Designing a minibinder against a sulfate transporter from Virgisporangium

An arginine on one helix of the target stands out at this site: a long, positively charged side chain at the edge of a patch of leucines, with a glutamate not far away. A binder here has to deal with both grease and charge. The target is a sulfate transporter from Virgisporangium, and the sequence used may be one domain of it. The binder is a 92-residue minibinder. The structures and the binding changes described here are all computed by a model; none has been measured.

Target sequence: MKALQSTVDGELTIVTVAAQNQRLQALLTGDAAVSVDLSGVTEVDTAGLQVLLLAVREAERVGVPLQFHSPSAPVRAVLDLTGLTDEVCSPEMSQA

Starting design: GKAKELKEEVEEIIEEYEDELELEEVEILALDEDPDEYFVSAYGKNKDGNLVFRASSFFKGNGIVYSDYESDEDGEEILEEIVEAMEEFANQ

A model of the two together, with the target as the first chain:
């Protein structure tokens, strides 16, 4: 197994963000590449988007390849409005 | 950075209301992005677990690009103060 497969399901909002951030950060403590499916996200606000970016920045800091993919409609809408789609859901590996 | 500065202002506002609103769970998140992009988000729940207010904003350049604001009836005043602080900060 070369990459961890994980998901974010349900709300990714200010009221869930602490738990969601803790889960995402824990995935980055190993050496394996991480692939996270966002198709199950039912609601997202700007705080939820902050958590996704924090995961991207931490992955860069520790050298763990991280990819978010398959954004649900709510996630796509927020990423489009903020102009952050390429920073969060790059089809290539995120590089600083 | 700007997000940390605004976080401190928002924190002071929340402290003024904590006892009145019986806020038990409070979070303030700040993230600075270069150049001229930053996020500040805050919420407060009372002792019954009800969301009293939330305010989240994404700042770019001299403005707020995207925001989510919500309060119950009890949280209208604190939300107005937080929103005013965010808007004044964006215009600096």
């Amino acid at each position: 197994m070369k990459a961890l497969q994980s998901t974010v399901d349900g709300e990714l909002t200010i009221v869930t963000v602490a738990a969601q951030n803790q889960r995402l950060q824990a995935l980055l403590t190993g050496d394996a590449a991480v692939s996270v499916d966002l198709s199950g996200v039912t609601e997202v606000d700007t705080a939820g988007l902050q958590v996704l970016l924090l995961a991207v920045r931490e992955a860069e800091r520790v050298g763990v390849p991280l990819q978010f993919h398959s954004p649900s409609a709510p996630v796509r809408a927020v990423l489009d409005l903020t102009g952050l789609t390429d920073e969060v859901c790059s089809p290539e590996m995120s590089q600083a | 950075g700007k997000a940390k500065e605004l976080k401190e202002e928002v924190e002071e506002i929340i402290e003024e209301y904590e006892d009145e609103l019986e806020l038990e769970e409070v979070e303030i998140l700040a993230l600075d992005e270069d150049p001229d992009e930053y996020f500040v988000s805050a919420y407060g729940k009372n002792k019954d677990g009800n969301l009293v207010f939330r305010a989240s904003s994404f700042f770019k350049g001299n403005g707020i690009v995207y925001s989510d604001y919500e309060s119950d009836e009890d949280g209208e005043e604190i939300l107005e103060e937080i929103v005013e602080a965010m808007e004044e900060f964006a215009n600096q």

The arginine is R57. Around it on the target's helices lie L49, Q50, L53 and L54, with L81, L84 and E87 on another part of the surface and D45 in a loop. The starting binder meets them with four strands. On strand 1, L31 packs against Q50, L53 and L54, while E33 forms a salt bridge with R57 but also sits near the like-charged E87. On strand 2, F39 covers L49, Q50, L53 and L84. This design is the first current lead.

The first step makes three changes: A30H on strand 1, and R54K and F58E on strand 3. A30 only grazes the target's Q50. R54 packs against I14 and pairs with D45, and F58 rests on T82 and L84. Predicted binding is reduced, and the current lead stays. The model does not settle on a placement for the new side chains, so their contacts cannot be read. One plausible cost is F58E, which puts a negative charge where an aromatic ring met a leucine.

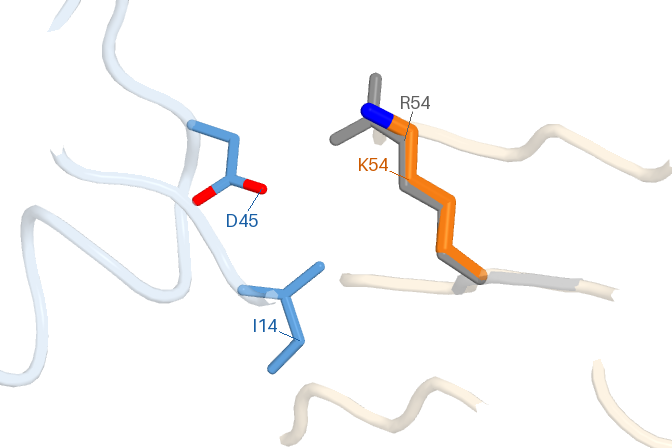
Close-up of R54K, with the variant laid onto the earlier design's pose: old side chain gray, new one orange, target residues I14 and D45 blue. Each close-up shows one of several predicted models, with close polar atoms joined by dashes; the text follows the consensus of the predictions, so the two can differ.

The next step combines L29K, E33A and F39L. In the lead, L29 packs against the target's V17, E33 holds R57, and F39 spreads over L49, Q50, L53 and L84. The combination is disfavored by the calculation, and the lead is kept. Again there is no reliable placement to inspect. Lysine at 29 probably suits V17 poorly, since it brings a charge to a greasy neighbor, but the three changes cannot be separated.

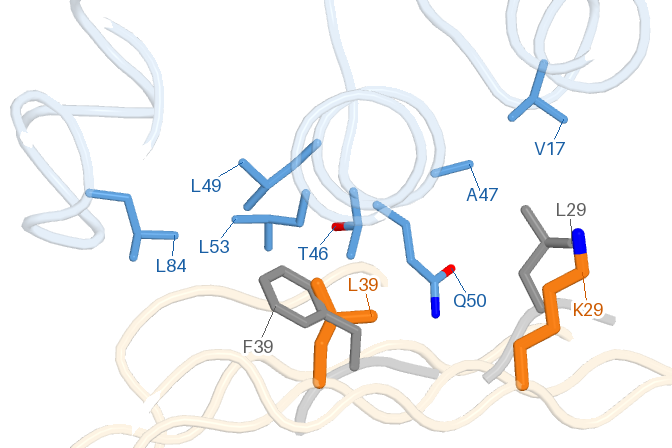
Close-up of F39L and L29K, with target residues V17, T46, A47, L49, Q50, L53 and L84.

Two neighbors on strand 1 change together in the following step, L31F and E33F. L31 lies on Q50, L53 and L54; E33 carries the salt bridge to R57 and the awkward closeness to E87. The modelled interface deteriorates, so neither change is carried forward. With the new rings not placed confidently, the contacts offer no explanation.

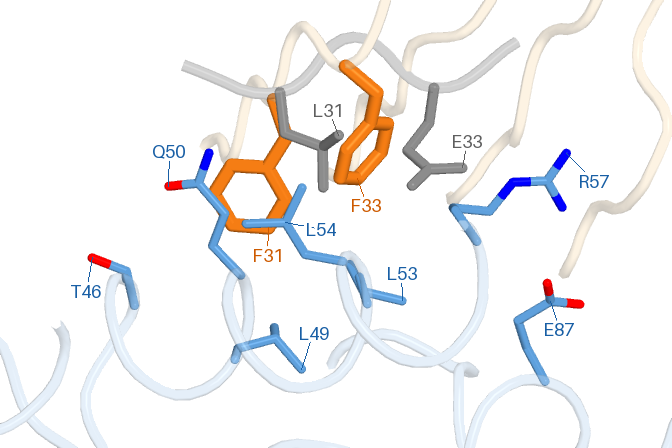
Close-up of L31F and E33F, with target residues T46, L49, Q50, L53, L54, R57 and E87.

Now L29P, E37F and F39L are tried. L29 touches V17, E37 on strand 2 sits uncomfortably near the target's E87, and F39 is the broad aromatic contact described above. Predicted binding is reduced, and the lead does not move. The new contacts are unresolved. Proline is a likely problem at position 29, because it fits poorly within a strand, though the other two changes may matter as well.

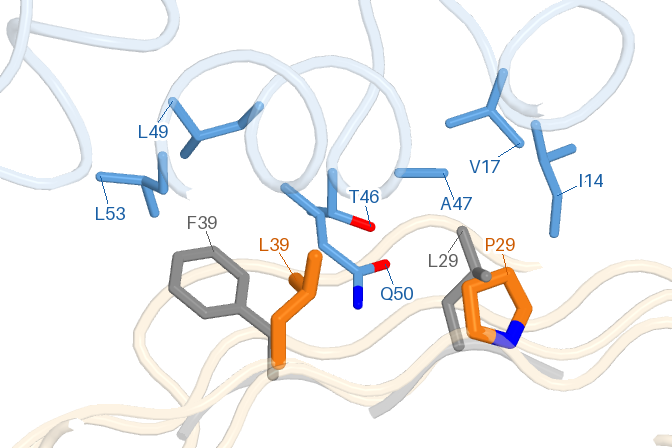
Close-up of F39L and L29P, with target residues I14, V17, T46, A47, L49, Q50 and L53.

The next step pairs two strand changes, E33F and E37R, with Y66I on strand 4. E33 has its salt bridge to R57, E37 faces E87 with the same charge, and Y66 packs against T46, V78, L81 and T82. This time predicted binding is greatly improved, and all three changes enter the current lead. F33 now packs on L53 and L84. R37 pairs with E87 and hydrogen-bonds to the backbone of G83, while I66 keeps T46 and V78. The binder also shifts on the target: L29 moves onto Q50 and L54, and K60 gains a hydrogen bond to the backbone of L81. Turning a repulsion at E87 into an attraction probably helps, but the share of each change is unknown.

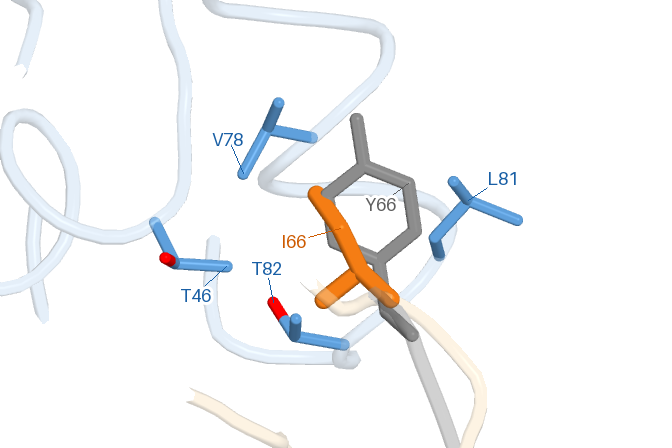
Close-up of Y66I, with target residues T46, V78, L81 and T82.

From this lead, the step is F39R, R54W and S67L. In the shifted pose F39 packs on T46 and Q50, R54 still pairs with D45 and touches I14, and S67 on strand 4 makes only a glancing contact with T46. The calculation strongly disfavors the set, and the lead stands. No trustworthy new contacts emerge. Tryptophan has no charge with which to answer D45, so R54W is a plausible part of the loss.

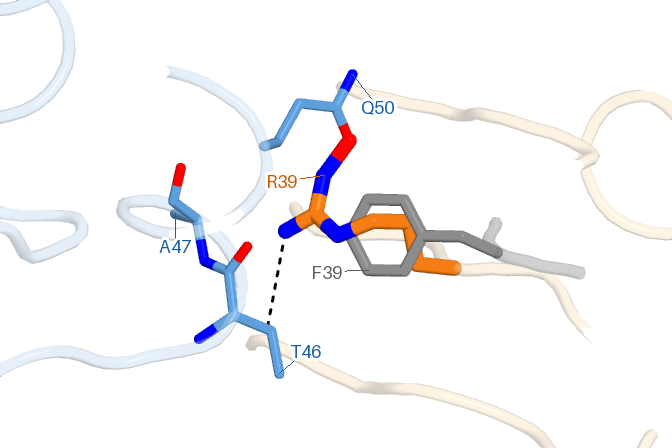
Close-up of F39R, with target residues T46, A47 and Q50.

Another step tries L31K with F58L. L31 now packs on L53 and against R57, and F58 rests on T82 and L84. Predicted binding falls sharply, and both changes are dropped. The new side chains have no dependable placement. Lysine at 31 would set a positive charge close to the positive R57, which is a likely penalty.

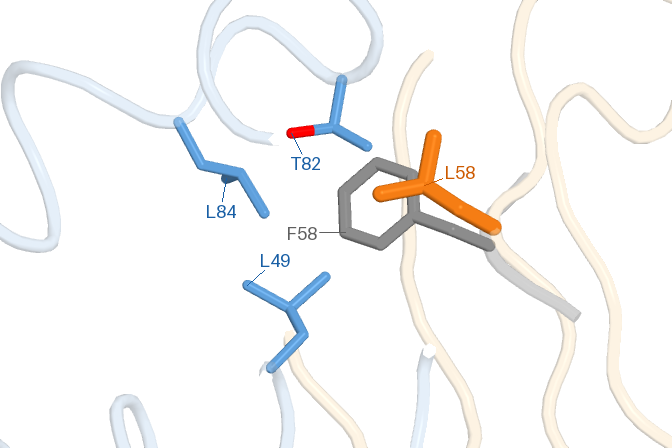
Close-up of F58L, with target residues L49, T82 and L84.

Position 31 changes again in the next step, this time L31M, together with K60R on strand 3. L31 lies against L53 and R57, and K60 hydrogen-bonds to the backbone of L81. The modelled interface improves, and both changes join the lead. M31 keeps the same two partners. R60 reaches further than the lysine did, bonding to the backbones of D80 and L81 and packing on T82, where V65 now packs too. Arginine can form more hydrogen bonds than lysine, which may account for the gain.

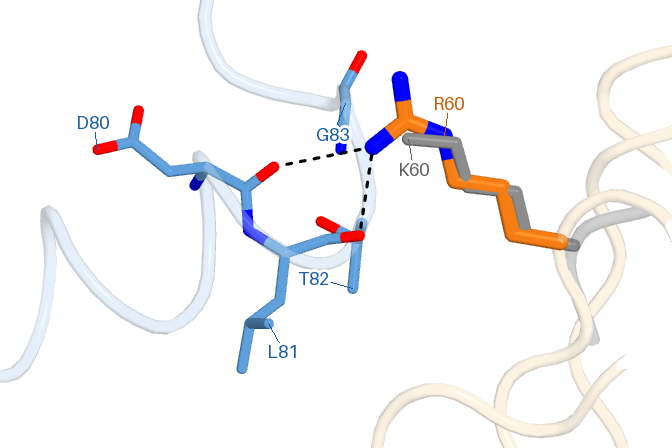
Close-up of K60R, with target residues D80, L81, T82 and G83.

The step after that makes L29M and R60S. L29 packs on Q50 and L54, and R60 has the contacts it has just gained. The pair is disfavored by the calculation, so the lead keeps its leucine and arginine. M29 holds on to Q50 and L54, whereas S60 has no lasting contact with the target and V65 loses T82. Serine is probably too short to replace arginine here.

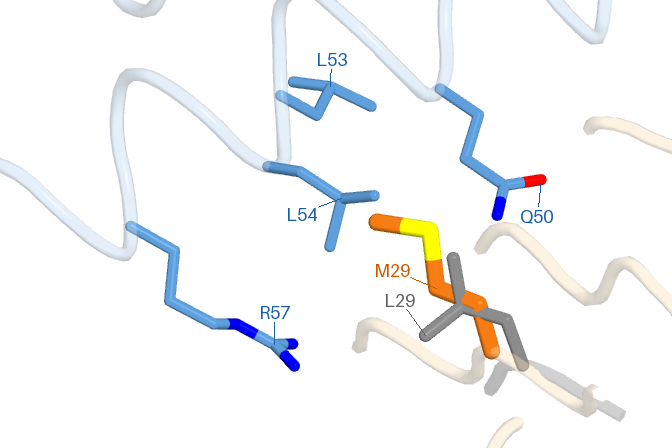
Close-up of L29M, with target residues Q50, L53, L54 and R57.

Strand 1 is the subject of the next step, with L29Q and M31F. L29 packs on Q50 and L54; M31 packs on L53 and R57. Predicted binding is improved, and the lead takes both changes. Q29 keeps its packing and adds a hydrogen bond to R57. F31 keeps L53 and R57 and adds L54, and F39 regains L53. A polar side chain that can bond to the arginine, beside a larger greasy one on the leucines, is a reasonable explanation, though the two arrive together.

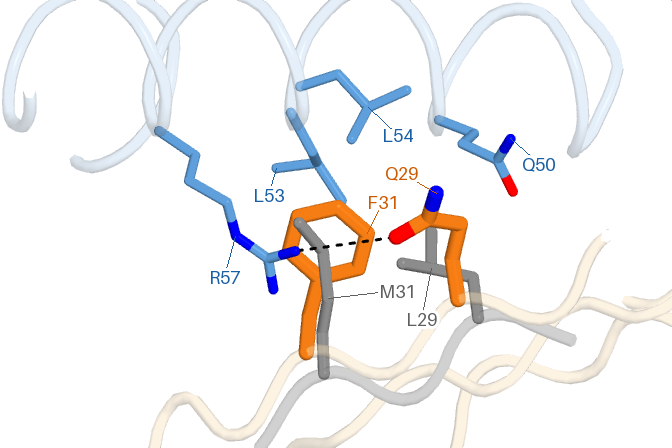
Close-up of M31F and L29Q, with target residues Q50, L53, L54 and R57.

R60I and S67M come next. R60 bonds to the backbones of D80 and L81 and packs on T82, while S67 only skims T46. The outcome is a large drop in predicted binding, and the lead is unchanged. I60 still packs on T82 but cannot make the side-chain hydrogen bonds, a likely part of the cost. M67 finds no stable partner on the target.

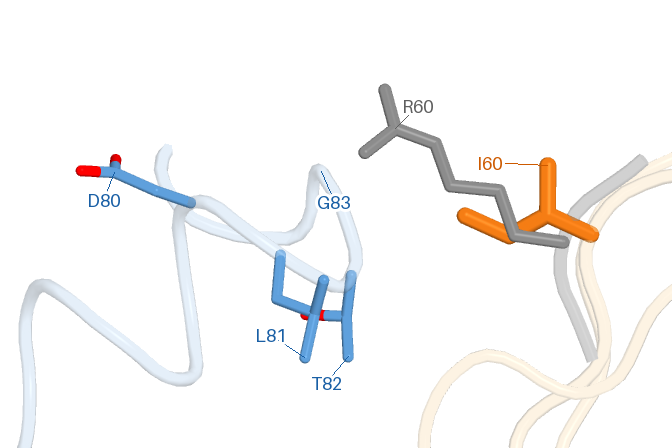
Close-up of R60I, with target residues D80, L81, T82 and G83.

A further step changes E27H on strand 1 and E70V on strand 4. E27 hydrogen-bonds to the target's Q50, and E70 lightly touches I14. Predicted binding is strongly reduced, and the lead is retained. H27 gives up Q50 for a slight touch on I14, and V70 meets nothing steadily. Q29 also loses its bond to R57, and R60 loses L81 and T82. The missing bond to Q50 may contribute, but the disturbance reaches well beyond the changed positions.

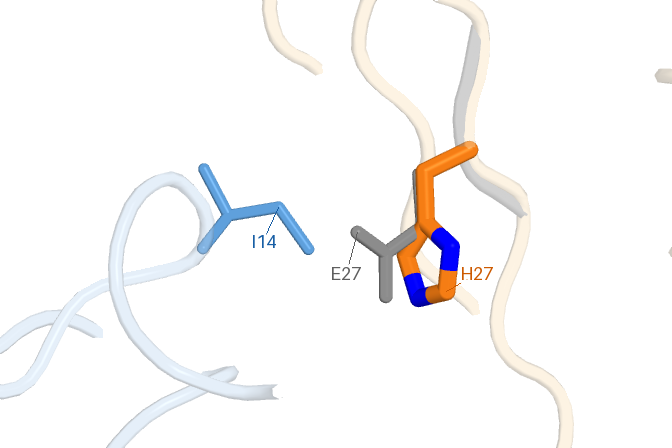
Close-up of E27H, with the old binder laid onto the new pose and target residue I14.

E27H returns in the next step, now with R37K and E70W. E27 has its bond to Q50, R37 holds E87 and the backbone of G83, and E70 grazes I14. The calculation disfavors this set by a wide margin, so none of it is kept. K37 actually preserves both of R37's contacts and adds packing on L84. H27 and W70 have no lasting contacts, and elsewhere R54 loses D45, S56 loses T46 and I66 loses V78. The contacts at 37 do not explain the fall; the lost salt bridge to D45 may be part of it.

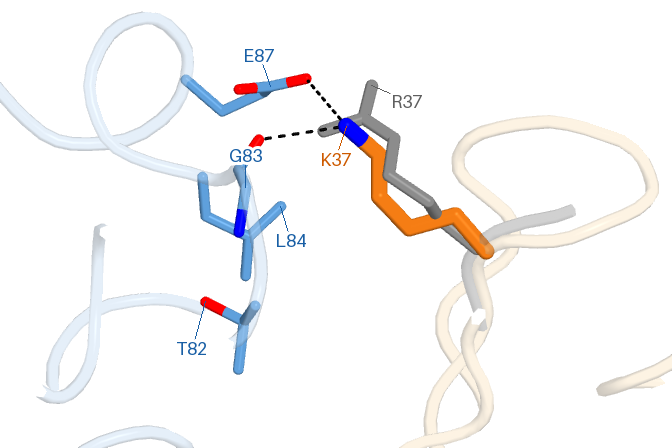
Close-up of R37K, with target residues T82, G83, L84 and E87.

The following step is Q29L with R37I. Q29 packs on Q50 and L54 and bonds to R57; R37 has its salt bridge to E87 and its bond to G83. The modelled interface deteriorates severely, and the lead remains. L29 only brushes I14, V17 and Q50, and I37 merely touches L84. F33 leaves L84 for R57. Both replacements are greasy side chains that cannot make the polar contacts they displace, which probably hurts.

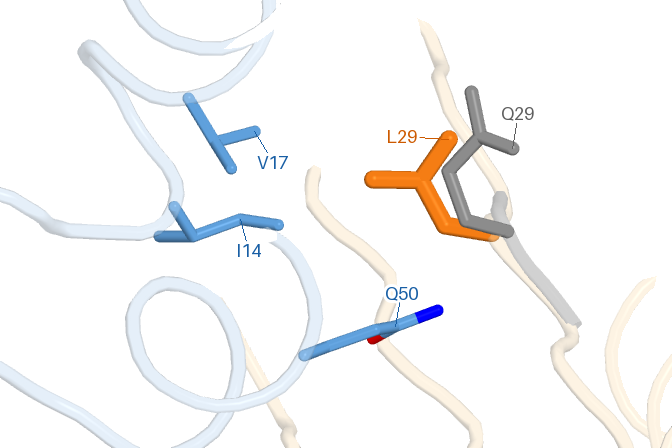
Close-up of Q29L, with the old binder laid onto the new pose and target residues I14, V17 and Q50.

R37I is tried again, this time beside R54G. R37 answers E87, and R54 answers D45 while packing on I14. Once more predicted binding drops steeply, and the lead is not replaced. I37 has only a weak touch on L84, and G54 has no side chain to offer. Q29 also loses Q50 and R57. Removing two positive charges that face two acidic target residues is a likely cause.

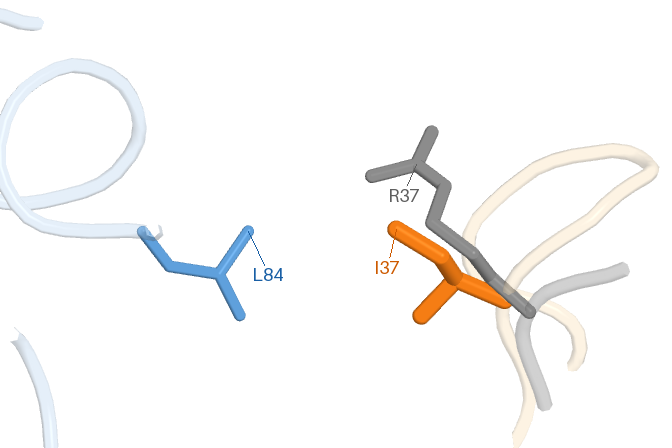
Close-up of R37I, with the old binder laid onto the new pose and target residue L84.

Next come F31D and I66V. F31 packs on L53, L54 and R57, and I66 on T46 and V78. The pair brings a large reduction in predicted binding, and the lead holds. D31 does form a salt bridge with R57, but it no longer packs on the leucines. V66 keeps T46 and exchanges V78 for L81, while Q29 loses Q50 and R57. At 31, the charge gained probably does not repay the greasy contact lost.

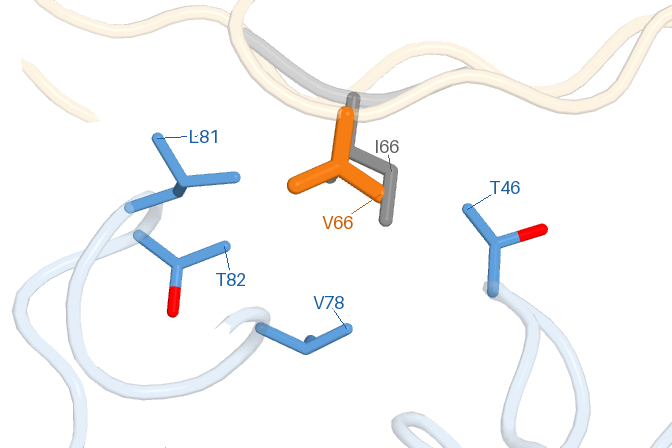
Close-up of I66V, with target residues T46, V78, L81 and T82.

Another step joins Q29F, F31L and R60I. Q29 has its packing and its bond to R57, F31 covers L53, L54 and R57, and R60 bonds to the backbones of D80 and L81. Predicted binding is reduced, though less drastically than in the step before, and the lead stays. F29 keeps Q50 and L54 but not the bond to R57. L31 retains only L53, and I60 only T82. Fewer hydrogen bonds and a smaller side chain at 31 are consistent with the result.

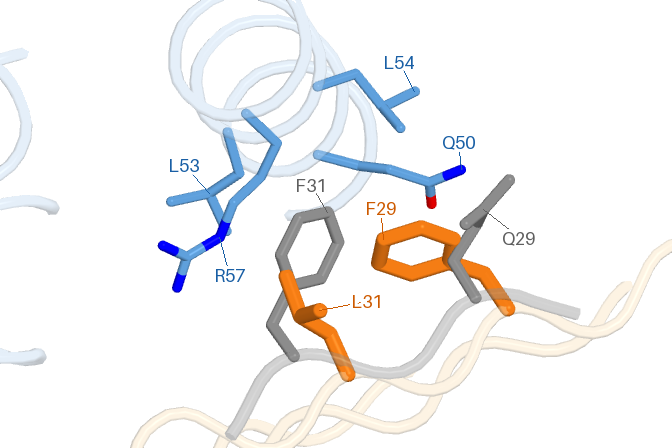
Close-up of Q29F and F31L, with target residues Q50, L53, L54 and R57.

The next step sets Q29L, F31L and R37E together. The residues they replace are the same R57-bonding glutamine, the ring on L53, L54 and R57, and the arginine paired with E87. The calculation strongly disfavors the trio, and the lead is untouched. L31 keeps all three partners. L29 packs on V17 and its backbone bonds to Q50, while E37 has no firm contact. Replacing the positive charge opposite E87 with a negative one is a likely cost, though not an isolated one.

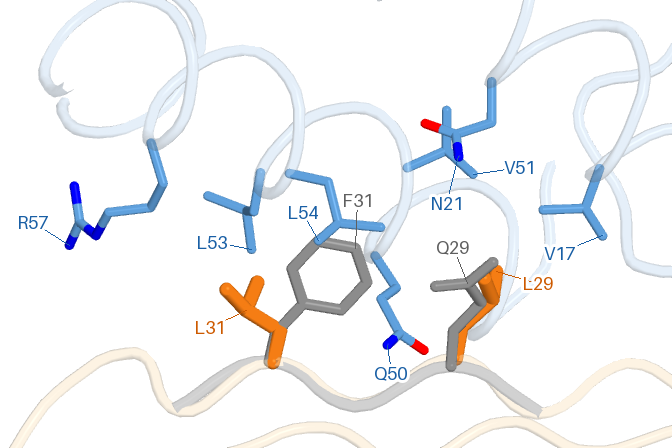
Close-up of Q29L and F31L, with the old binder laid onto the new pose and target residues V17, N21, Q50, V51, L53, L54 and R57.

Now the step is E27R, R54N and D68E. E27 bonds to Q50, and R54 pairs with D45 and packs on I14. D68, on strand 4, bonds to T46 through both that residue's side chain and its backbone, despite lying near the like-charged D45. Predicted binding is greatly reduced, and the lead is kept. R27 has no steady contact, N54 scarcely reaches I14, and E68 packs on D45 and T46 without the hydrogen bonds. Asparagine carries no charge to pair with D45, which is probably one of several losses.

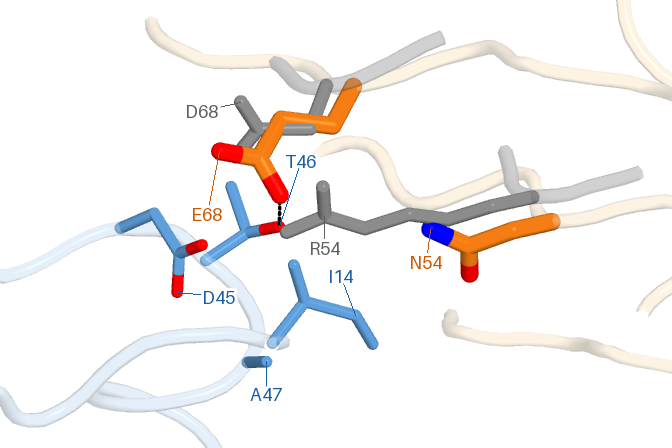
Close-up of D68E and R54N, with target residues I14, D45, T46 and A47.

That is the last step, so the best design overall is the lead formed by L29Q and M31F on top of the earlier gains. Compared with the start it carries L29Q, L31F, E33F, E37R, K60R and Y66I, and its predicted binding is far better.

Final design: GKAKELKEEVEEIIEEYEDELELEEVEIQAFDFDPDRYFVSAYGKNKDGNLVFRASSFFRGNGIVISDYESDEDGEEILEEIVEAMEEFANQ

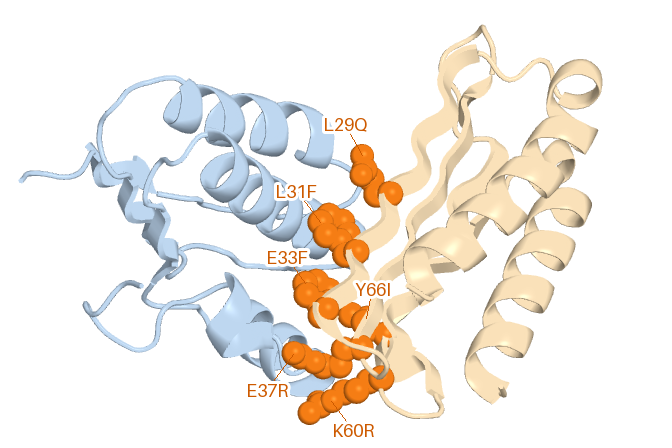
The whole final complex, with the target pale blue, the binder pale orange and the side chains that differ from the start as orange spheres.

What this target wants from a binder, as far as the predictions go, is a greasy center with well-placed charges around it. Over L53 and L54, position 31 favors a large, uncharged side chain: phenylalanine is in the best design, and lysine and aspartate both appear in steps that fall sharply. Context matters, since the same phenylalanine was disfavored in the original pose. Phenylalanines at 33, 39 and 58 complete the greasy surface, and no step that replaces 39 or 58 is favored.

Beside that center, position 29 favors glutamine, which can pack on Q50 and L54 and also bond to R57; leucine and phenylalanine there lose that bond. Around the rim, the predictions favor arginine at 37 facing E87, at 54 facing D45, and at 60 reaching the backbones of D80 and L81. A glutamate at 27 bonding to Q50 and an aspartate at 68 bonding to T46 also belong to the best design.

The things to avoid are a negative charge facing E87 or D45 without a compensating contact, a positive charge pressed against R57, and short or greasy replacements for the rim arginines. Nearly all of this comes from changes made in groups, so each position's own share remains uncertain. Lysine at 37 is the clearest caution: it kept its contacts in a design that still fell sharply.